# Side-chain swaps in a minibinder against an Apea-like HEPN domain protein

The target is a bacterial Apea-like HEPN domain-containing protein: MTKEMTEYGRADLIQELLGLSPSVGQKLAAIITFAGSIEYHLERALWKLRRIDPKGVKPDTDARMITDLIAMLETFAASLAPEKEKTLLEGWCKSARSGFTIRHNITHGVAMKFPNTLAYARNPRWHGEVRKREFGDFWADEPTLDLVREAMAVLLRIVIQLSREDVSLKEIASPLALKALRTAGSVLGEFASQDYNPSFEKY

The starting binder has 83 residues: MSEESKELIKEFREAAEKYSKFPTKEDNEWYEANKRLLKRVEKQLKKFEKGEDPEDIYAYNILRIARPMAKTNIFFVKHARAQ

Modelled complex:
């Protein structure tokens, strides 16, 4: 029953032509899947932190873009005293903005094959046209994908804990979590940036 | 397309073909080559902001990809040195 679809589509050939190997594909899928889970738990974390009861109502987090949800968490963090809890939330938000920039380049970018990997170009101008949206890029080699995947996992684990009623913000902001987040933010910032960052430090 | 752009695109393609999955801390020639490529690509991209030639636009799109490649190659040599 799928014969004609498979013969016409030639999915394996298309993956080869785009440079989408199984190992690259698995790491891309993990990054995208983690990003979706992060967004889900961020809304719930906002409900907890802002003491919103969502039962029977449309919370003000409903139908918001990820950047709006991050902005809401930034606003909450701004109200906190300058202690480890504030450092955790501000660091998380900055790292998340970088992580979702990378996700955006992957999901909306045009894949281009290179001998050993692929790259994504979002909003290219290959026909001389003018674009309103900014160009985005991401060099998706496997070591980079590994670091981005690990950094996104740090963000996911933190936001899951932020969404739980039985874990305090003080407990979440442990020395290990703060150190892991600092490294994750450095990784995601490096690979989200289109310009060289002169303040780049060893992560 | 300018001769400078043609040379940079050639160097980009050569670097992409020579990609090493696991560079070592002794890959200094590779490190310096990618640093030189990154600097020259960034300089050329700035010139394109003022260009009106359609061929400059095509070179711009290609060289925009050379930038993240070079940054990544530099990053992993530095990472290997830090081990």
């Amino acid at each position: 029953m799928t014969k004609e679809m498979t013969e016409y589509g030639r999915a394996d050939l298309i993956q080869e032509l785009l440079g989408l190997s199984p190992s690259v594909g698995q790491k891309l899928a993990a990054i995208i899947t983690f990003a979706g889970s992060i967004e889900y738990h961020l809304e719930r974390a906002l409900w907890k932190l802002r003491r919103i009861d969502p039962k029977g109502v449309k919370p003000d987090t409903d139908a918001r873009m990820i950047t709006d949800l991050i902005a809401m968490l930034e606003t909450f963090a701004a109200s906190l005293a300058p202690e480890k809890e504030k450092t955790l939330l501000e660091g998380w938000c900055k790292s998340a903005r970088s992580g979702f920039t990378i996700r955006h380049n992957i999901t909306h970018g045009v894949a281009m094959k290179f001998p050993n990997t692929l790259a994504y170009a979002r909003n290219p101008r290959w026909h001389g046209e003018v674009r309103k949206r900014e160009f985005g890029d991401f060099w998706a080699d496997e070591p980079t994908l590994d670091l981005v995947r690990e950094a996104m996992a740090v963000l996911l684990r933190i936001v899951i804990q932020l969404s739980r009623e039985d874990v305090s913000l003080k407990e979440i902001a442990s020395p290990l979590a703060l150190k892991a987040l600092r490294t994750a933010g450095s990784v995601l910032g490096e690979f989200a940036s289109q310009d060289y960052n002169p303040s780049f430090e060893k992560y | 397309m300018s001769e400078e752009s043609k040379e940079l695109i050639k160097e980009f393609r050569e670097a992409a073909e020579k990609y090493s999955k696991f560079p070592t801390k002794e890959d200094n020639e590779w490190y310096e080559a990618n640093k030189r490529l990154l600097k020259r690509v960034e300089k050329q991209l700035k010139k394109f902001e003022k260009g009106e030639d359609p061929e400059d636009i095509y070179a711009y799109n290609i060289l925009r990809i050379a930038r993240p490649m070079a940054k990544t190659n530099i990053f992993f040599v530095k990472h290997a040195r830090a081990q």

The target site combines a hydrophobic surface, including Phe114, Trp139, Leu147 and Phe191, with charged residues such as Arg125 and Asp137. Binder helix 3 supplies most of the starting contacts, assisted by helix 1. Every structure and binding outcome here is computed, and none is measured.

Each mutant is built on and compared with the template, the best design so far. Swaps are always in the binder.

## p.Gly51Ser

Gly51 lies in a loop and has no steady target contact. Applied to the starting binder, p.Gly51Ser yields much tighter predicted binding and becomes the template.

Binder residues 48, 49 and 51 gain backbone hydrogen bonds to target Arg125, and binder Glu17 gains one to target Asn116, although packing on target Trp126 is lost. Serine, being less flexible than glycine, may steady the loop.

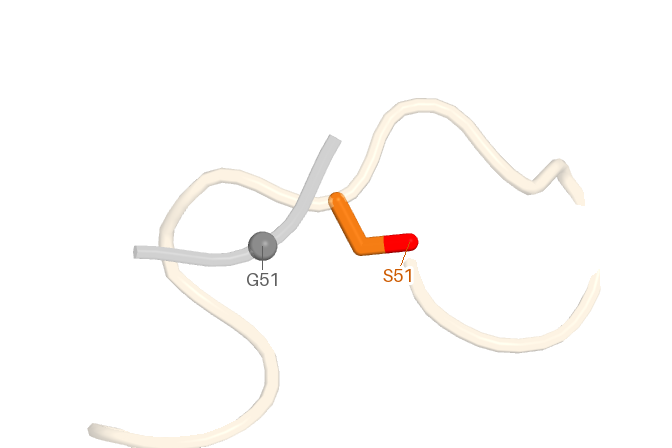
The p.Gly51Ser site, with old side chains gray, new ones orange and target residues blue in all close-ups, though none is near enough to draw here. Each close-up shows one of several predicted models, with close polar atoms joined by dashes; only those that persist from model to model count as bonds in the text.

## p.Asn61His/p.Phe75Ile

In helix 3, Asn61 touches target Pro124 and Arg125, hydrogen-bonding to the latter's backbone, while Phe75 meets target Leu147, Glu190 and Phe191. The prediction is a far worse binder, and the template stays.

No reliable binding arrangement emerges. Histidine may disrupt the hydrogen bond, or isoleucine may cover less surface than the ring, but the two effects cannot be separated.

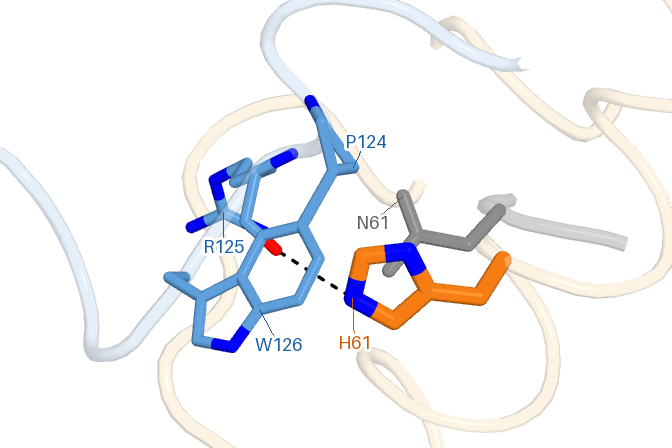
The p.Asn61His swap with target Pro124, Arg125 and Trp126.

## p.Phe22Tyr

Loop residue Phe22 makes no consistent contact with the target. With p.Phe22Tyr, predicted affinity increases, and the swap is kept.

Tyr22 rests against target Pro143 and hydrogen-bonds to target Asp146. The added hydroxyl probably anchors the ring by pairing with the carboxylate.

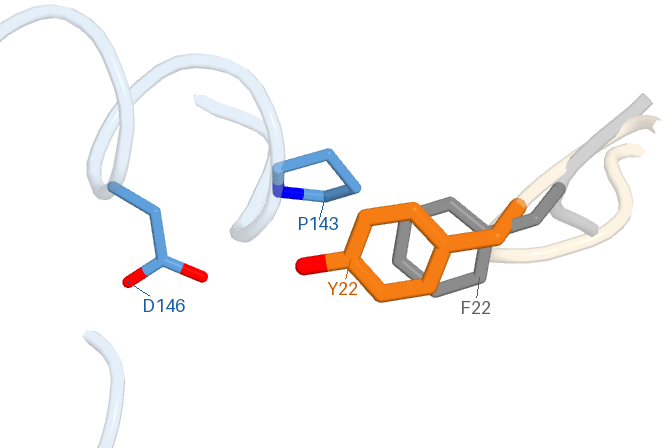
The p.Phe22Tyr swap with target Pro143 and Asp146.

## p.Phe12Val/p.Phe48Lys

Phe12 in helix 1 lies against target Phe114 and Trp139, and Phe48 in helix 2 makes a backbone hydrogen bond to target Arg125. This mutant's computed affinity comes out far behind the template's, so neither swap is kept.

The binder cannot be placed with confidence. Valine may be too short to reach the aromatic pair, though the lysine could also contribute.

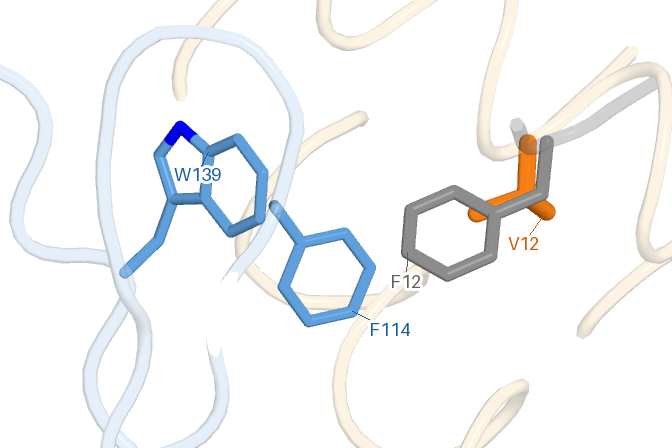
The p.Phe12Val swap with target Phe114 and Trp139.

## p.Pro54Val/p.Ile65Lys

In helix 3, Pro54 touches target His127, and Ile65 nestles among target Met112, Phe114, Ala121, Phe135 and Trp139. The predicted effect on binding is strongly detrimental, and the template stands.

The modelled complex is too uncertain to interpret. Burying a charge among hydrophobic groups is a plausible cause, but the proline swap is not excluded.

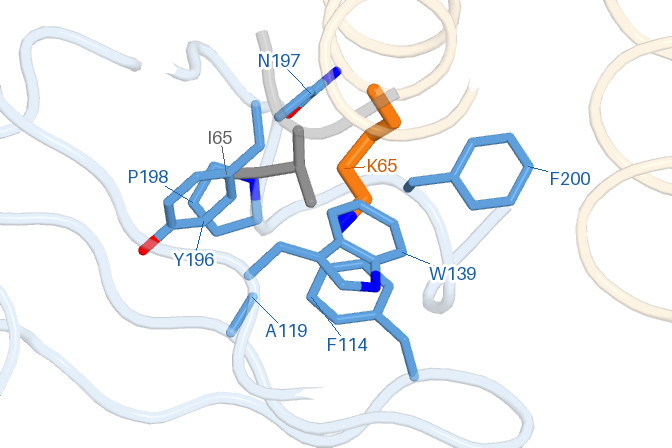
The p.Ile65Lys swap with target residues including Phe114, Ala119 and Trp139.

## p.Phe48Leu/p.Thr72Ser

Phe48 has its backbone bond to target Arg125, while Thr72 in helix 3 touches target Trp139 and Phe191. This mutant is expected to bind less avidly than the template and is dropped.

Leu48 only grazes target Arg125, and Ser72 trades the aromatic contacts for a hydrogen bond to target Thr144. Threonine's methyl group may matter, although either swap could be responsible.

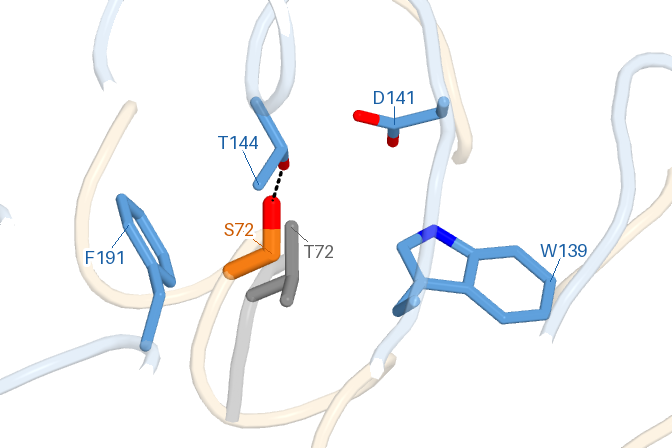
The p.Thr72Ser swap with target Trp139, Asp141, Thr144 and Phe191.

## p.Ile57Lys/p.Phe75Tyr

Ile57 in helix 3 lies along target Arg125, Trp126 and His127, and Phe75 meets target Leu147, Glu190 and Phe191. Together the swaps yield much looser predicted binding and are set aside.

No dependable complex is obtained. Lysine may be repelled by target Arg125, or the tyrosine hydroxyl may fit poorly against a largely nonpolar patch.

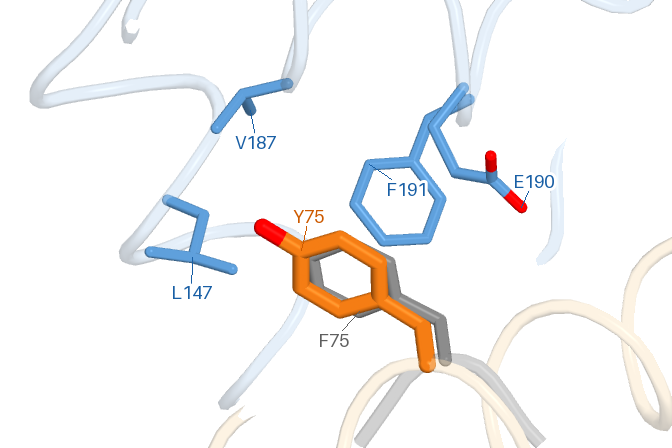
The p.Phe75Tyr swap with target Leu147, Val187, Glu190 and Phe191.

## p.Ile65Ala/p.Arg67Leu

Ile65 fills the hydrophobic patch around target Phe114 and Trp139, whereas its helix neighbor Arg67 only brushes target Asp137. This is predicted to be a far worse binder, leaving the template unchanged.

Its position on the target is unresolved. Both mutants lacking Ile65 fare badly, suggesting a need for hydrophobic bulk there, though each carries a second swap.

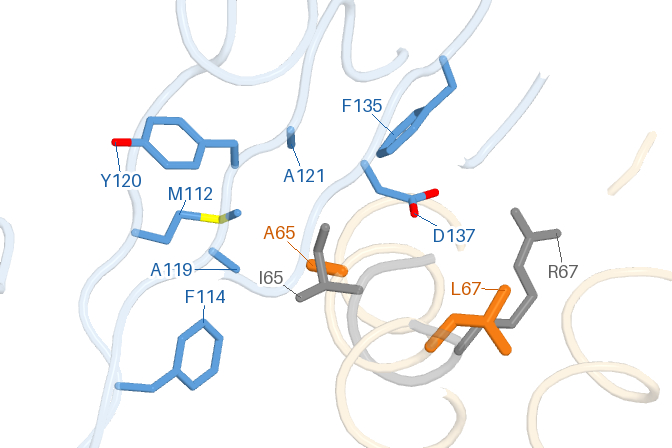
The p.Ile65Ala/p.Arg67Leu mutant laid onto the template's pose, with target residues including Phe114, Ala121, Phe135 and Asp137.

## p.Phe76Leu

Phe76 in helix 3 contacts target Pro143, Thr144, Leu147 and Phe191. With p.Phe76Leu, modelled affinity decreases, and the template stays.

Of these partners, Leu76 retains only Pro143, and contacts shift around binder Asn61 and Arg64. The smaller side chain probably leaves part of the patch uncovered.

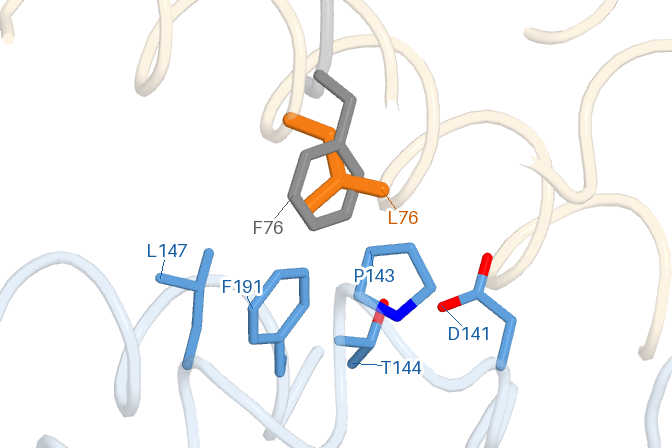
The p.Phe76Leu swap with target Asp141, Pro143, Thr144, Leu147 and Phe191.

## p.Lys21Gly/p.Pro68Ala

Loop residue Lys21 skims target Pro143, and Pro68 in helix 3 rests on target Asp137. The mutant's predicted affinity comes out ahead, and both swaps join the template.

Both positions keep their contacts, while binder Asn61 gains one with target Phe135. The contacts explain little. Alanine may regularize the helix, or glycine may relax the loop.

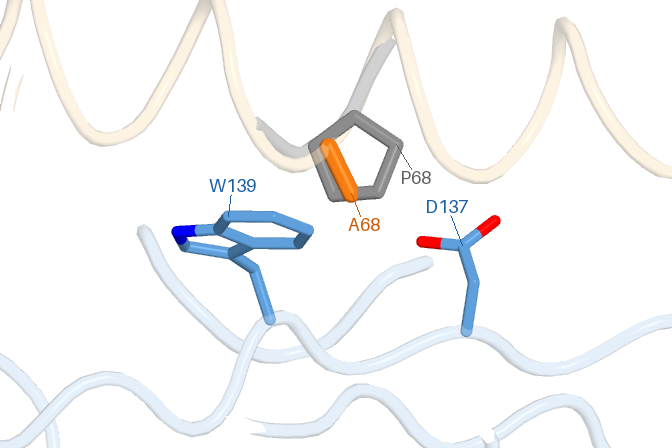
The p.Pro68Ala swap with target Asp137 and Trp139.

## p.Ser51Asp

Ser51 makes a backbone hydrogen bond to target Arg125. The computed effect of p.Ser51Asp on binding is detrimental, so serine remains.

Asp51 has no lasting target contact, and binder Phe48 also loses its bond to target Arg125. Loop shape apparently matters more here than placing a negative charge near the arginine.

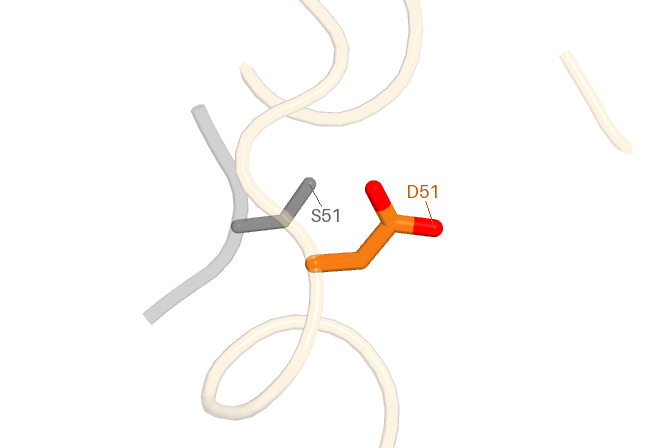
The p.Ser51Asp swap, with no target residue near enough to draw.

## p.Phe48Asn

Phe48 engages target Arg125 through a backbone hydrogen bond. The p.Phe48Asn mutant is expected to bind about as well as the template, which is retained.

Asn48 makes only marginal contact with that arginine, and binder Pro54 loses target His127. The ring at position 48 therefore seems dispensable, which casts suspicion on the partner swaps in the earlier double mutants.

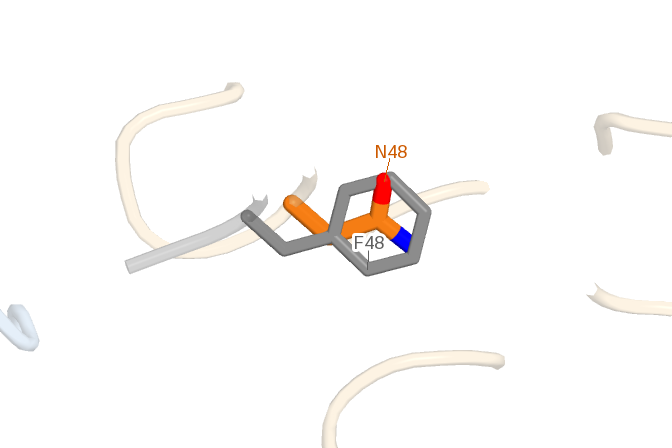
The p.Phe48Asn swap, with no target residue near enough to draw.

## p.Thr72Leu

Thr72 sits against target Trp139 and Phe191. Applied to the template, p.Thr72Leu yields much looser predicted binding and is discarded.

Leu72 keeps both partners and adds target Thr144, but binder Phe75 loses target Leu147. The larger side chain may disturb the seating of helix 3.

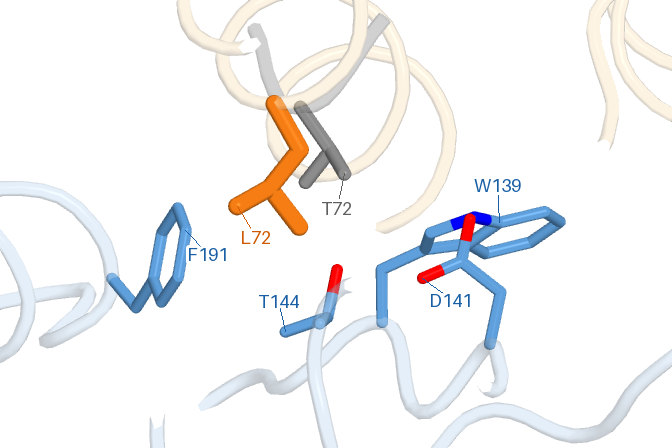
The p.Thr72Leu swap with target Trp139, Asp141, Thr144 and Phe191.

## p.Arg13Tyr/p.Phe76Leu

Arg13 in helix 1 has no steady partner on the target, while Phe76 touches target Pro143, Thr144, Leu147 and Phe191. The prediction is a better binder, and both swaps are kept.

Tyr13 packs against target Phe114 and Pro115. Leu76 again retains only target Pro143, while binder His79 reaches target Leu147 and binder Phe75 exchanges that residue for target Val187. Since p.Phe76Leu alone is unfavorable, tyrosine probably supplies the gain, although that comparison uses an earlier template.

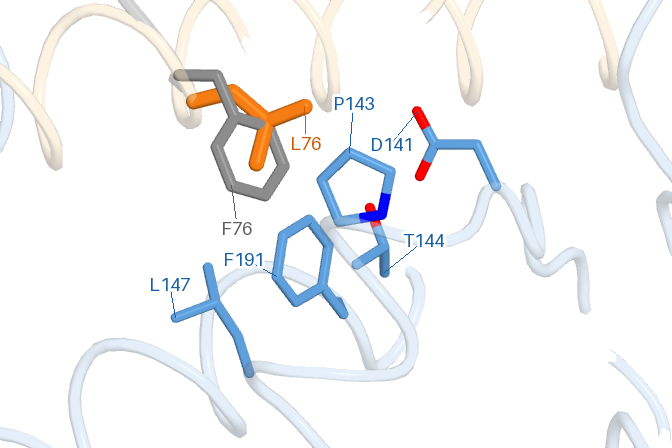
The p.Phe76Leu swap in the double mutant, with target Asp141, Pro143, Thr144, Leu147 and Phe191.

## p.Ala68Tyr

Ala68 rests on target Asp137. With p.Ala68Tyr, predicted affinity decreases sharply, so alanine stays.

Tyr68 adds contacts with target Phe138 and Trp139 and a hydrogen bond to the backbone of target Phe191. However, binder Phe48 and Ser51 lose their backbone bonds to target Arg125, and binder Glu52 loses its salt bridge to it. The bulky ring may lever the binder away from that anchor.

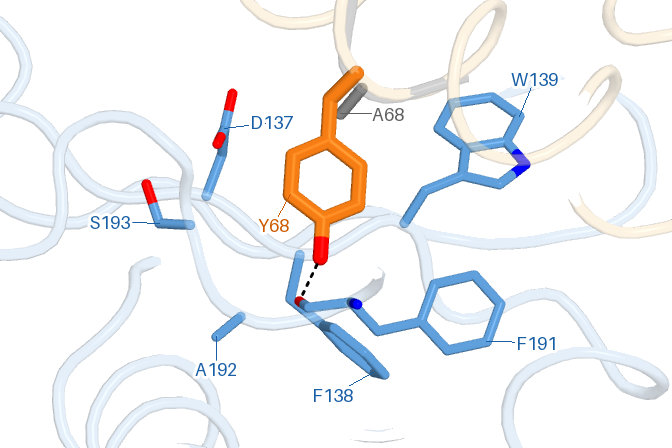
The p.Ala68Tyr swap with target residues including Asp137, Phe138, Trp139 and Phe191.

## p.Met69Thr

Met69 in helix 3 leans on target Trp139. This mutant's computed affinity comes out far behind, and methionine is retained.

Thr69 still touches the tryptophan, but binder Phe48, Ser51 and Glu52 again lose their bonds to target Arg125. A short, β-branched residue may change how the helix sits.

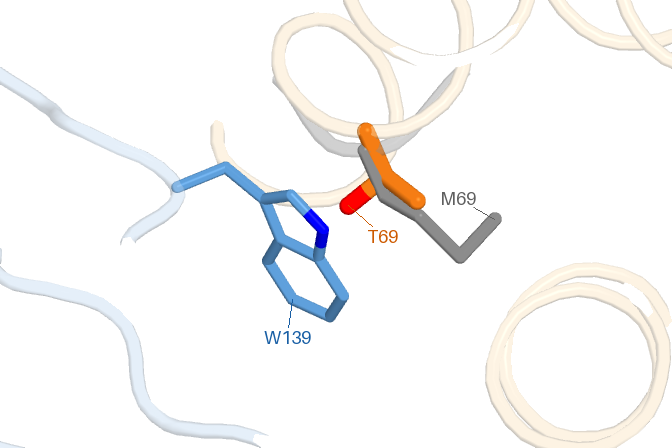
The p.Met69Thr swap with target Trp139.

## The final design

The best design carries p.Arg13Tyr/p.Lys21Gly/p.Phe22Tyr/p.Gly51Ser/p.Pro68Ala/p.Phe76Leu. Its interface is confidently modelled, and its predicted binding is far better than the starting binder's.

Its sequence is: MSEESKELIKEFYEAAEKYSGYPTKEDNEWYEANKRLLKRVEKQLKKFEKSEDPEDIYAYNILRIARAMAKTNIFLVKHARAQ

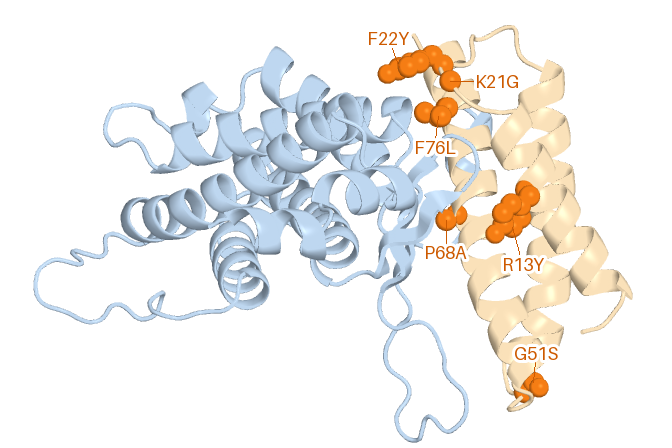
The final complex, with the target pale blue, the binder pale orange and side chains that differ from the start as orange spheres.

## What this target wants from a binder

The predictions favor hydrophobic cover for target Phe114 and Trp139, supplied by binder Phe12, Tyr13, Ile65 and Met69, although only Met69 is tested alone. Along binder helix 3, they favor a small residue at 68 and threonine at 72. Double mutants tentatively support keeping Ile57, Asn61 and Phe75. At 76, phenylalanine outperforms leucine in the single swap, despite the final sequence.

At the edges, the predictions favor binder Tyr22 bonded to target Asp146 and a binder loop with Ser51 that holds target Arg125. They disfavor aspartate at 51, bulky replacements at 68 or 72, threonine at 69 and probably lysine at 57 or 65. Extra local contacts appear to be a poor trade when they cost the binder its hold on target Arg125.